Interviewer: The target is a phage tail tube assembly chaperone from Pediococcus pentosaceus.

Target sequence: MAVKINAKILGINKPIEVKESNRNLKLAMKLQIKFAENSEIDSDDAMESITGLLEIEEATTEFISTVLRLNEKQQEELEDLDQEETGDLLQEVLSKLLHLDEAEDEDNGEPVKK

Starting antibody Fv, numbered sequentially along each chain: VH: QVQLQHSGGGLEQPGGSLRISCAASGFFLLVRYMSWVRQAPGKGLQWVSTIDISSGDMHYADSVRGRFTVSRDTSKNMVYLQMNSLRVEDTALYYCVKQFVIPLFWGQGTLVTVSS VL: DIQMTQSPATLSVSPGETVTLSCRASQSKILGMAWYRHKAGQAPMILVSGLGIQFSGAPARFSGSGYGTEFTLTITSLQSEDFAVYYCLQPSSWRTTFGQGTKVEVK

Backbone model:
């Protein structure tokens, strides 16, 4: 019904409860589509590439803000993150909402020891 | 635009080694996972290995664990697959894939052939 | 371990026909699964999600649906480029689990 998302990087100490609603799931799918749209552009045009990156970053922060129901202060914290930090938070949100890490098989693919 | 450029590949004998590589450009920091997916002749798509570009965490399919090593060079946006102790069944077209929940960006693949 | 089982394994049809492909997940918590078309000599192409949301660039003749553990891909009015292998896929952080594939071939 709901999942708990770690958003300590935004200064939120308690995990945020997020509903597994059709709305939230569709938001996650639409973000994936936005990312895929940039893979279909066969262009070396630097301006088009920059515009696409900006669109992805804006879509990403809007997705996170909407799903986590961030207030204005928390949105400011999100905007202050660097790109690696934003990517880490995005992965946390997606992995929890879509159950990406909850396989019945707990084999995580450890490297073989020599 | 995200582009995945393959290099390496070729013919090896069983027991030999090859290293294949993949260069990515674009939104590297937001898309954490790079994967190798292969297709042997007459077979379906098979996941081989994944590396988390940010943390460096590595994951392997059972069929390659202990023989293949995935690695990355974050300064060059490169991912490598070192294939040791090659077997005939490793013969396949190897795709480099940027994964965002699902495989979104696919390279064109590089052929690895293992035969006597 | 989540397994995706596709059916049928092979489907022989004529151009212009409408077909439905099936994918069954071993668990009902599969969210965000996707369908791919894989034509020989090309990288796989994303088509639709299990929720029916169409990926950009996918022809409108592809539609997806599903609930629980059962998912379908419908292709209306098959075109020549649709004779290919189709895969369903379970989303994961790092492990990618493909179904075994359904080959759609010309009758």
């Amino acid at each position: 019904m709901a999942v708990k998302i770690n958003a300590k990087i935004l200064g939120i100490n308690k995990p945020i409860e997020v509903k597994e609603s059709n709305r939230n799931l569709k938001l996650a799918m639409k973000l994936q589509i936005k990312f895929a749209e940039n893979s279909e552009i066969d262009s070396d045009d630097a301006m088009e590439s920059i515009t696409g990156l900006l669109e992805i970053e804006e879509a990403t922060t809007e997705f996170i803000s909407t799903v986590l129901r961030l207030n204005e202060k928390q949105q400011e914290e999100l905007e202050d993150l660097d790109q690696e930090e934003t990517g880490d938070l995005l992965q946390e949100v997606l992995s929890k909402l879509l159950h990406l890490d909850e396989a019945e098989d707990e084999d995580n693919g450890e490297p073989v020891k020599k | 635009q995200v582009q995945l450029q393959h290099s390496g590949g070729g013919l090896e004998q069983p027991g030999g080694s090859l290293r294949i590589s993949c260069a990515a450009s674009g939104f590297f920091l937001l898309v954490r996972y790079m994967s190798w997916v292969r297709q042997a002749p007459g077979k379906g798509l098979q996941w081989v290995s994944t590396i988390d570009i940010s943390s460096g965490d590595m994951h392997y399919a059972d069929s390659v664990r202990g023989r293949f090593t995935v690695s990355r060079d974050t300064s060059k946006n490169m991912v490598y697959l070192q294939m040791n102790s090659l077997r005939v069944e490793d013969t396949a077209l190897y795709y480099c894939v940027k994964q965002f929940v699902i495989p979104l960006f696919w390279g064109q693949g590089t052929l690895v052939t293992v035969s006597s | 371990d989540i397994q995706m089982t596709q059916s049928p394994a092979t489907l022989s049809v004529s151009p212009g026909e409408t077909v439905t492909l099936s994918c069954r997940a071993s668990q009902s918590k599969i969210l965000g699964m996707a369908w791919y078309r894989h034509k020989a000599g090309q990288a796989p192409m994303i088509l639709v999600s299990g929720l029916g949301i169409q990926f950009s660039g996918a022809p409108a003749r592809f539609s997806g649906s599903g609930y629980g553990t059962e998912f379908t891909l419908t292709i209306t009015s098959l075109q020549s480029e649709d004779f290919a292998v189709y895969y369903c896929l379970q989303p994961s952080s790092w492990r990618t689990t493909f179904g075994q594939g359904t080959k759609v071939e010309v009758k």

Designer: All structures and binding effects here are predictions, with no binder made or tested.

Interviewer: Heavy-chain F27, in CDR-H1, rests against target F35. Is F27A an upgrade over the starting design?

Designer: No, it's a large predicted downgrade, and the complex can't be placed with confidence. Alanine removes the ring, so this aromatic packing probably helps seat the antibody.

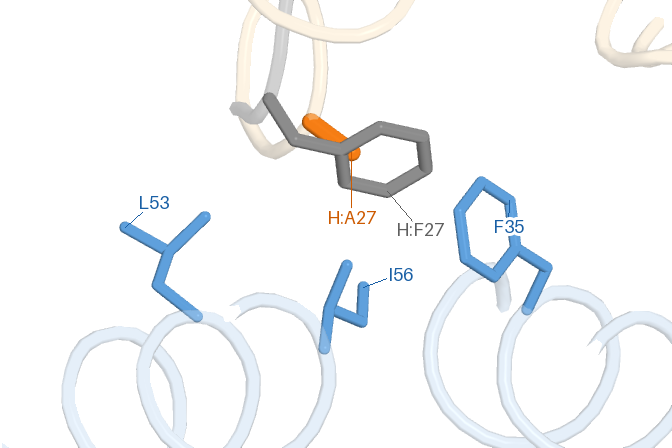
Heavy-chain F27A near target F35, L53 and I56, with the old side chain gray, the new one orange and target residues blue. Here and below, any dashes link polar atoms that lie close in one sampled model; the text goes by what most predictions agree on, which may be fewer bonds.

Interviewer: Light-chain S93 hydrogen-bonds to target Q91 and D101, and both packs and pairs backbones with target L100. True or false: S93Y would cost some binding.

Designer: True, binding is predicted to drop. Tyrosine lies against target L100 and D101 but makes none of those hydrogen bonds. It is probably too bulky for this close polar fit.

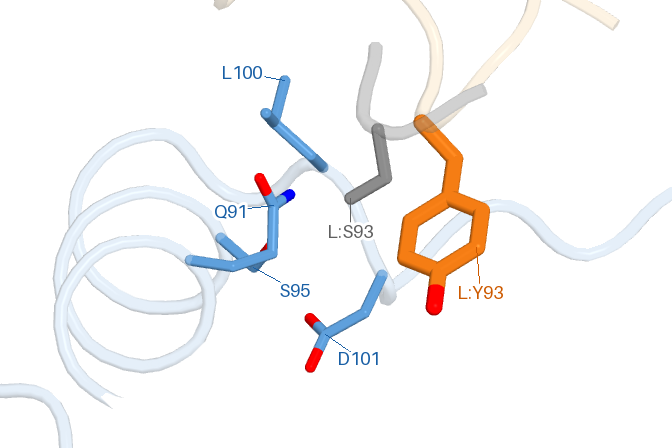
Light-chain S93Y beside target Q91, S95, L100 and D101.

Interviewer: Heavy-chain F100, in CDR-H3, sits among target L31, Q32, F35, L90 and L94. Would F100A make the binder better?

Designer: Probably not; it looks far worse, and no reliable pose emerges. A methyl group likely leaves this mostly hydrophobic pocket unfilled.

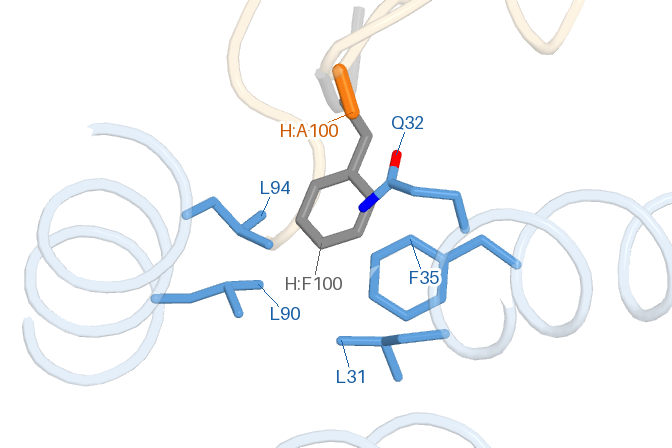
Heavy-chain F100A among target L31, Q32, F35, L90 and L94.

Interviewer: Light-chain W94, in CDR-L3, only grazes target D107, N108 and G109. Which binds more tightly, W94P or the starting design?

Designer: The starting design, by a wide predicted margin; the variant has no dependable pose. Such faint contacts don't explain that. Proline restricts the backbone and lacks an amide hydrogen, so it may distort the loop carrying light-chain S93.

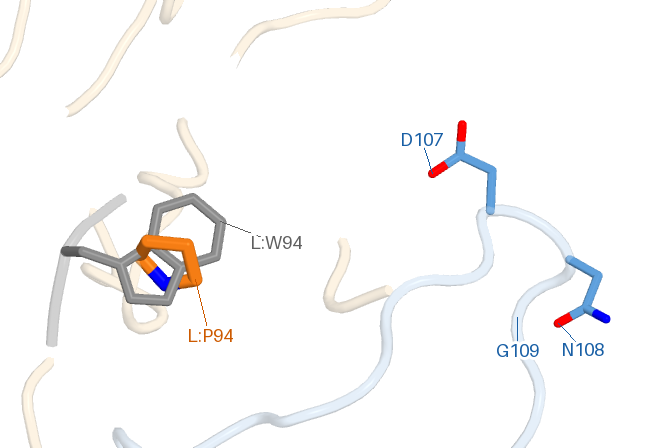
Light-chain W94P near target D107, N108 and G109.

Interviewer: Back to heavy-chain F100, in its pocket between target F35 and L94. Does F100L lose or gain affinity?

Designer: It gains predicted affinity and becomes the best design so far. Leucine packs against target Q32, L90 and L94. Elsewhere, heavy-chain L29 gains a backbone hydrogen bond to target Q83 and touches E84, while heavy-chain L30 reaches Q83. The pocket seems to need hydrophobic bulk, but leucine may let the neighbouring loop settle better than the ring does.

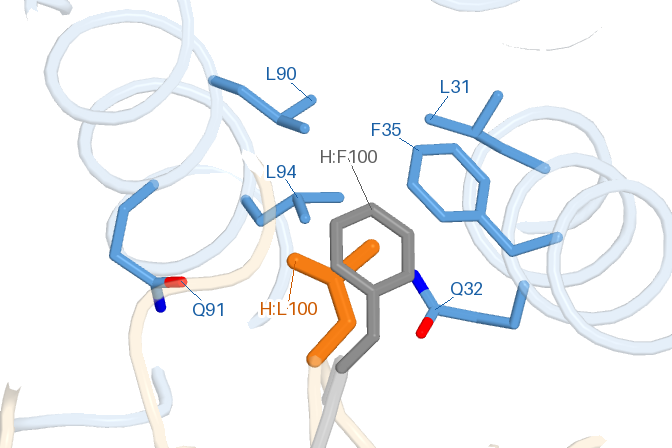
Heavy-chain F100L among target L31, Q32, F35, L90, Q91 and L94.

Interviewer: Heavy-chain Y33 lies on target Q91. Heavy-chain V101 touches target Q32, L94, L98 and L100, with a backbone hydrogen bond to Q32. Characterise the effect of Y33L+V101Y.

Designer: Unfavourable: modelled binding suffers. Leucine finds no lasting contact, and tyrosine keeps only target L94 and L100. The previous round's gains at target Q83 and E84 vanish, although heavy-chain D57 reaches target P111 and K113. Lost packing is a plausible cause, but either change could be responsible.

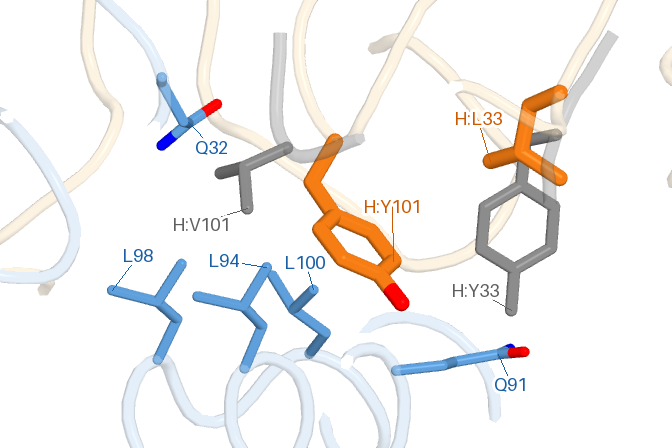
Heavy-chain Y33L+V101Y with target Q32, Q91, L94, L98 and L100.

Interviewer: Heavy-chain D52 has no stable target contact, and light-chain I53 touches target K26 and M29. Is heavy-chain D52Y + light-chain I53F an upgrade over the best design so far?

Designer: Yes, a large predicted upgrade, and both changes are kept. Tyrosine hydrogen-bonds to target D88 and packs against D88 and Q91, while phenylalanine keeps the isoleucine's partners. Light-chain S93 gains a hydrogen bond to target S95, though bonds to target Q83, E84 and E37 go. Replacing an acid near D88 with a hydrogen-bond donor makes chemical sense, but this round can't divide the credit.

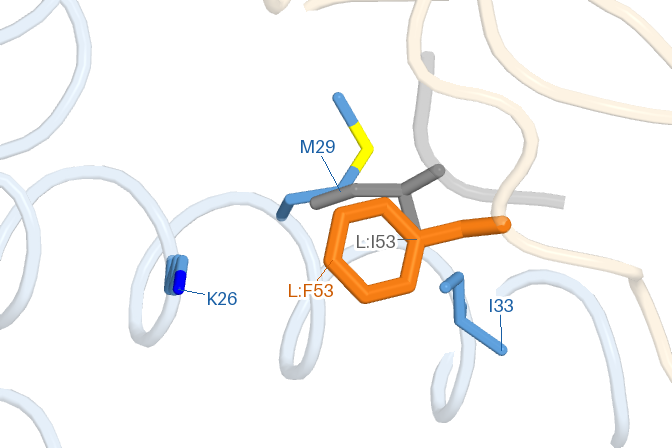
Light-chain I53F beside target K26, M29 and I33.

Interviewer: Heavy-chain D57 now touches target P111 and forms a salt bridge with K113. True or false: D57S would cost some binding.

Designer: False; predicted binding is retained, without improving, so aspartate stays. Serine holds neither contact. These residues lie in the target's tail, which may be too mobile for the salt bridge to be worth much.

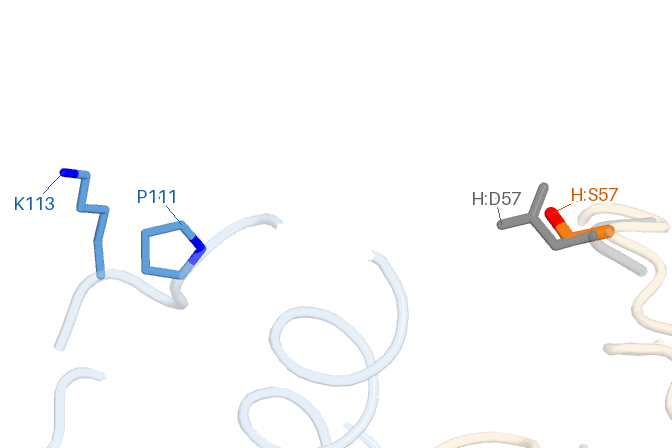
Heavy-chain D57S near target P111 and K113.

Interviewer: Light-chain P91 just brushes target L100. Would P91K make the binder better?

Designer: Probably not; it looks worse. Lysine packs against target L100, and light-chain W94 pairs backbones with that residue. But heavy-chain Y52 loses its packing on target D88, heavy-chain V101 loses target L94, and the bond to target S95 goes. A long, charged side chain may unsettle its neighbours here.

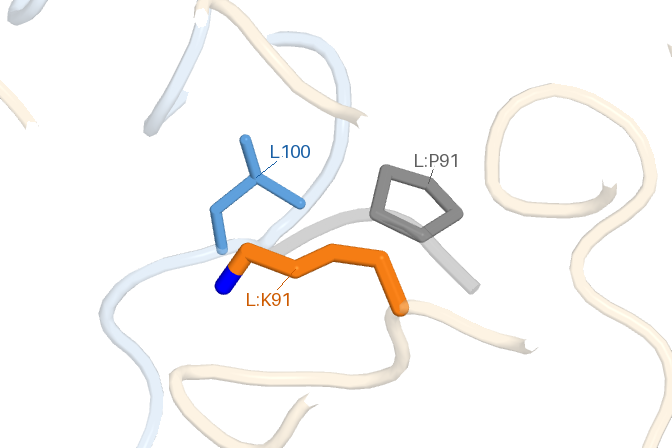
Light-chain P91K beside target L100.

Interviewer: Heavy-chain M58 pairs backbones with target V112 and lies along V112, K113 and K114. Compare M58H with the best design so far: which binds more tightly?

Designer: Neither; they look equivalent in the predictions, and methionine stays. Histidine only skims target V112, which again suggests that the end of the tail contributes little.

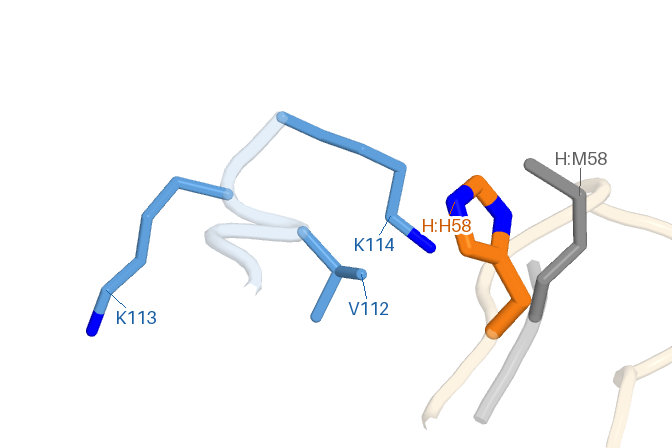
Heavy-chain M58H near target V112, K113 and K114.

Interviewer: Heavy-chain R32 lies against target E84, G87 and D88, with a salt bridge to D88. Does R32Y lose or gain affinity?

Designer: It loses predicted affinity, and the pose shifts. Tyrosine turns to target F35. Heavy-chain F28 picks up target F35, T60 and Q83, while heavy-chain L29 and L30 lose contacts there. The ring seems a poor match for the acidic patch, and abandoning it rearranges CDR-H1.

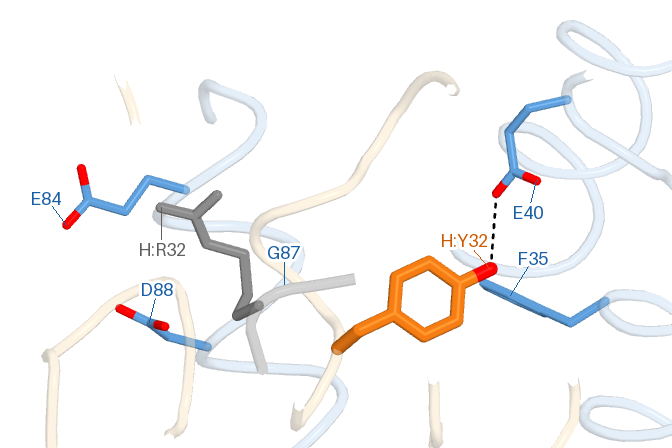
Heavy-chain R32Y with target F35, E40, E84, G87 and D88.

Interviewer: Return to light-chain P91 and its faint contact with target L100. Characterise the effect of P91A.

Designer: Neutral: modelled binding is unaltered, so proline remains. Alanine touches target L100 just as lightly. The proline ring therefore looks dispensable, and lysine's trouble was more likely its length or charge.

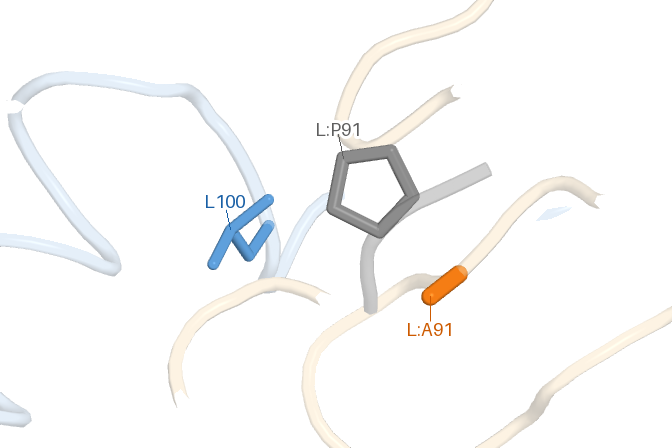
Light-chain P91A beside target L100.

Interviewer: Heavy-chain Y52 hydrogen-bonds to target D88 and packs against D88 and Q91. Is Y52H an upgrade?

Designer: No, it's a predicted downgrade. Histidine hardly reaches D88, and both the hydrogen bond and the Q91 contact disappear. Tyrosine's length and hydroxyl appear to matter, though this doesn't tell us what light-chain I53F contributes.

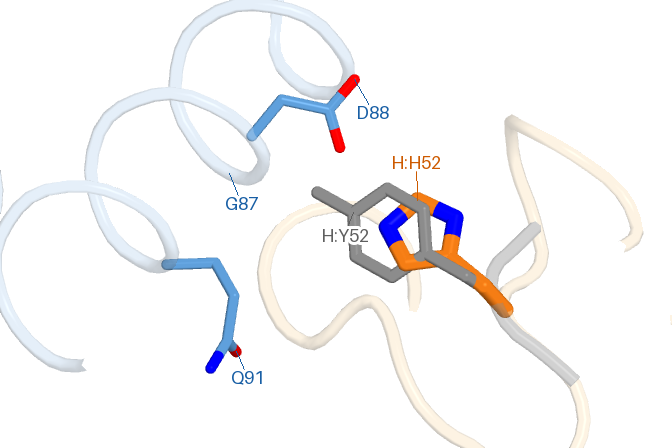
Heavy-chain Y52H near target G87, D88 and Q91.

Interviewer: Light-chain I30, in CDR-L1, makes no persistent contact with the target. True or false: I30R would cost some binding.

Designer: False; it gains binding in the model and becomes the best design so far. Arginine forms a salt bridge with target E20 and rests on L25. Heavy-chain I102 also meets target Q32 and light-chain L51 meets target M29, while light-chain S56 loses its packing on target E37. Arginine probably suits the spot because its long stem can cover the leucine while its charged tip reaches the acid.

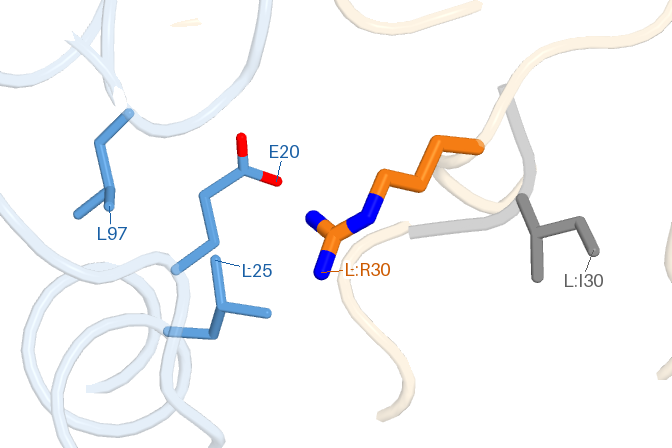
Light-chain I30R with target E20, L25 and L97, the old binder overlaid on the new pose.

Interviewer: Heavy-chain R32 still touches target E84 and G87 and forms its salt bridge with D88. Would R32Q make the binder better?

Designer: Probably not; predicted binding looks unchanged, and arginine is kept. Glutamine hydrogen-bonds to target D88 and the E84 backbone and packs on G87, while heavy-chain L29 regains its bond to target Q83. So the charge seems optional: a flexible hydrogen-bond donor can hold the patch that tyrosine left.

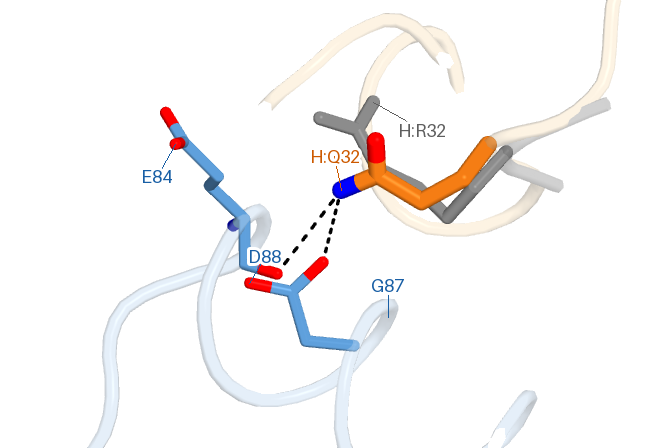
Heavy-chain R32Q beside target E84, G87 and D88.

Interviewer: Light-chain Q27 is in marginal contact with target E104. Which binds more tightly, Q27K or the best design so far?

Designer: Neither; the predictions put them level, so glutamine stays. Lysine packs against target E106 and forms a salt bridge with it, and heavy-chain L100 gains a backbone hydrogen bond to target Q32. An exposed ion pair on the tail may gain little over contact with water.

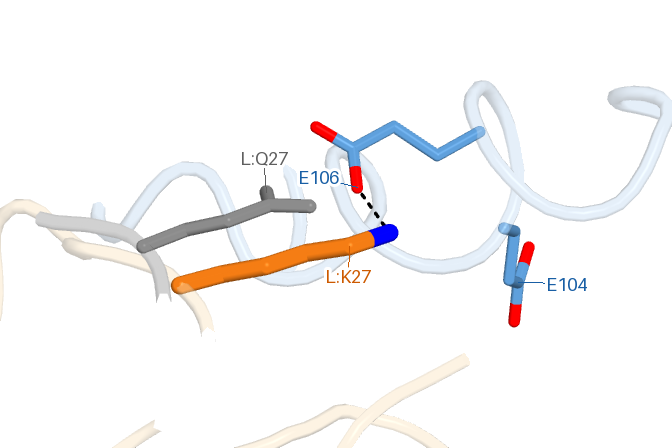
Light-chain Q27K near target E104 and E106.

Interviewer: Which design comes out best overall?

Designer: The one with heavy-chain D52Y+F100L and light-chain I30R+I53F. It is predicted to bind far better than the start, with a confidently modelled interface.

Its sequence: VH: QVQLQHSGGGLEQPGGSLRISCAASGFFLLVRYMSWVRQAPGKGLQWVSTIYISSGDMHYADSVRGRFTVSRDTSKNMVYLQMNSLRVEDTALYYCVKQLVIPLFWGQGTLVTVSS VL: DIQMTQSPATLSVSPGETVTLSCRASQSKRLGMAWYRHKAGQAPMILVSGLGFQFSGAPARFSGSGYGTEFTLTITSLQSEDFAVYYCLQPSSWRTTFGQGTKVEVK

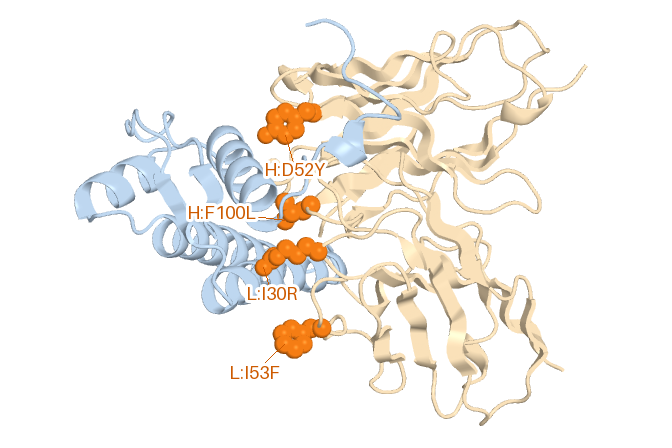
The final complex, with the target pale blue, the binder pale orange and side chains that differ from the start as orange spheres.

Interviewer: What does this target want from a binder?

Designer: The predictions favor hydrophobic cover for the helical surface around target F35, L90 and L94. That means leucine at heavy-chain 100, with valine kept at 101, and phenylalanine at heavy-chain 27, which ends up against target N38 and L53.

At target D88 they favor hydrogen-bond donors with enough reach: tyrosine at heavy-chain 52 and arginine or glutamine at 32. On the light chain, they favor arginine at 30 for target E20 and L25, serine at 93 for its hydrogen bonds, and proline or alanine at 91. Light-chain F53 covers target M29, but its separate value is unknown.

They argue against trimming heavy-chain 27 or 100 to alanine, putting tyrosine at heavy-chain 32, crowding light-chain 91 or 93, or replacing light-chain W94 with proline. Adding or removing side-chain salt bridges to target E106 or K113, out on the tail, makes little predicted difference.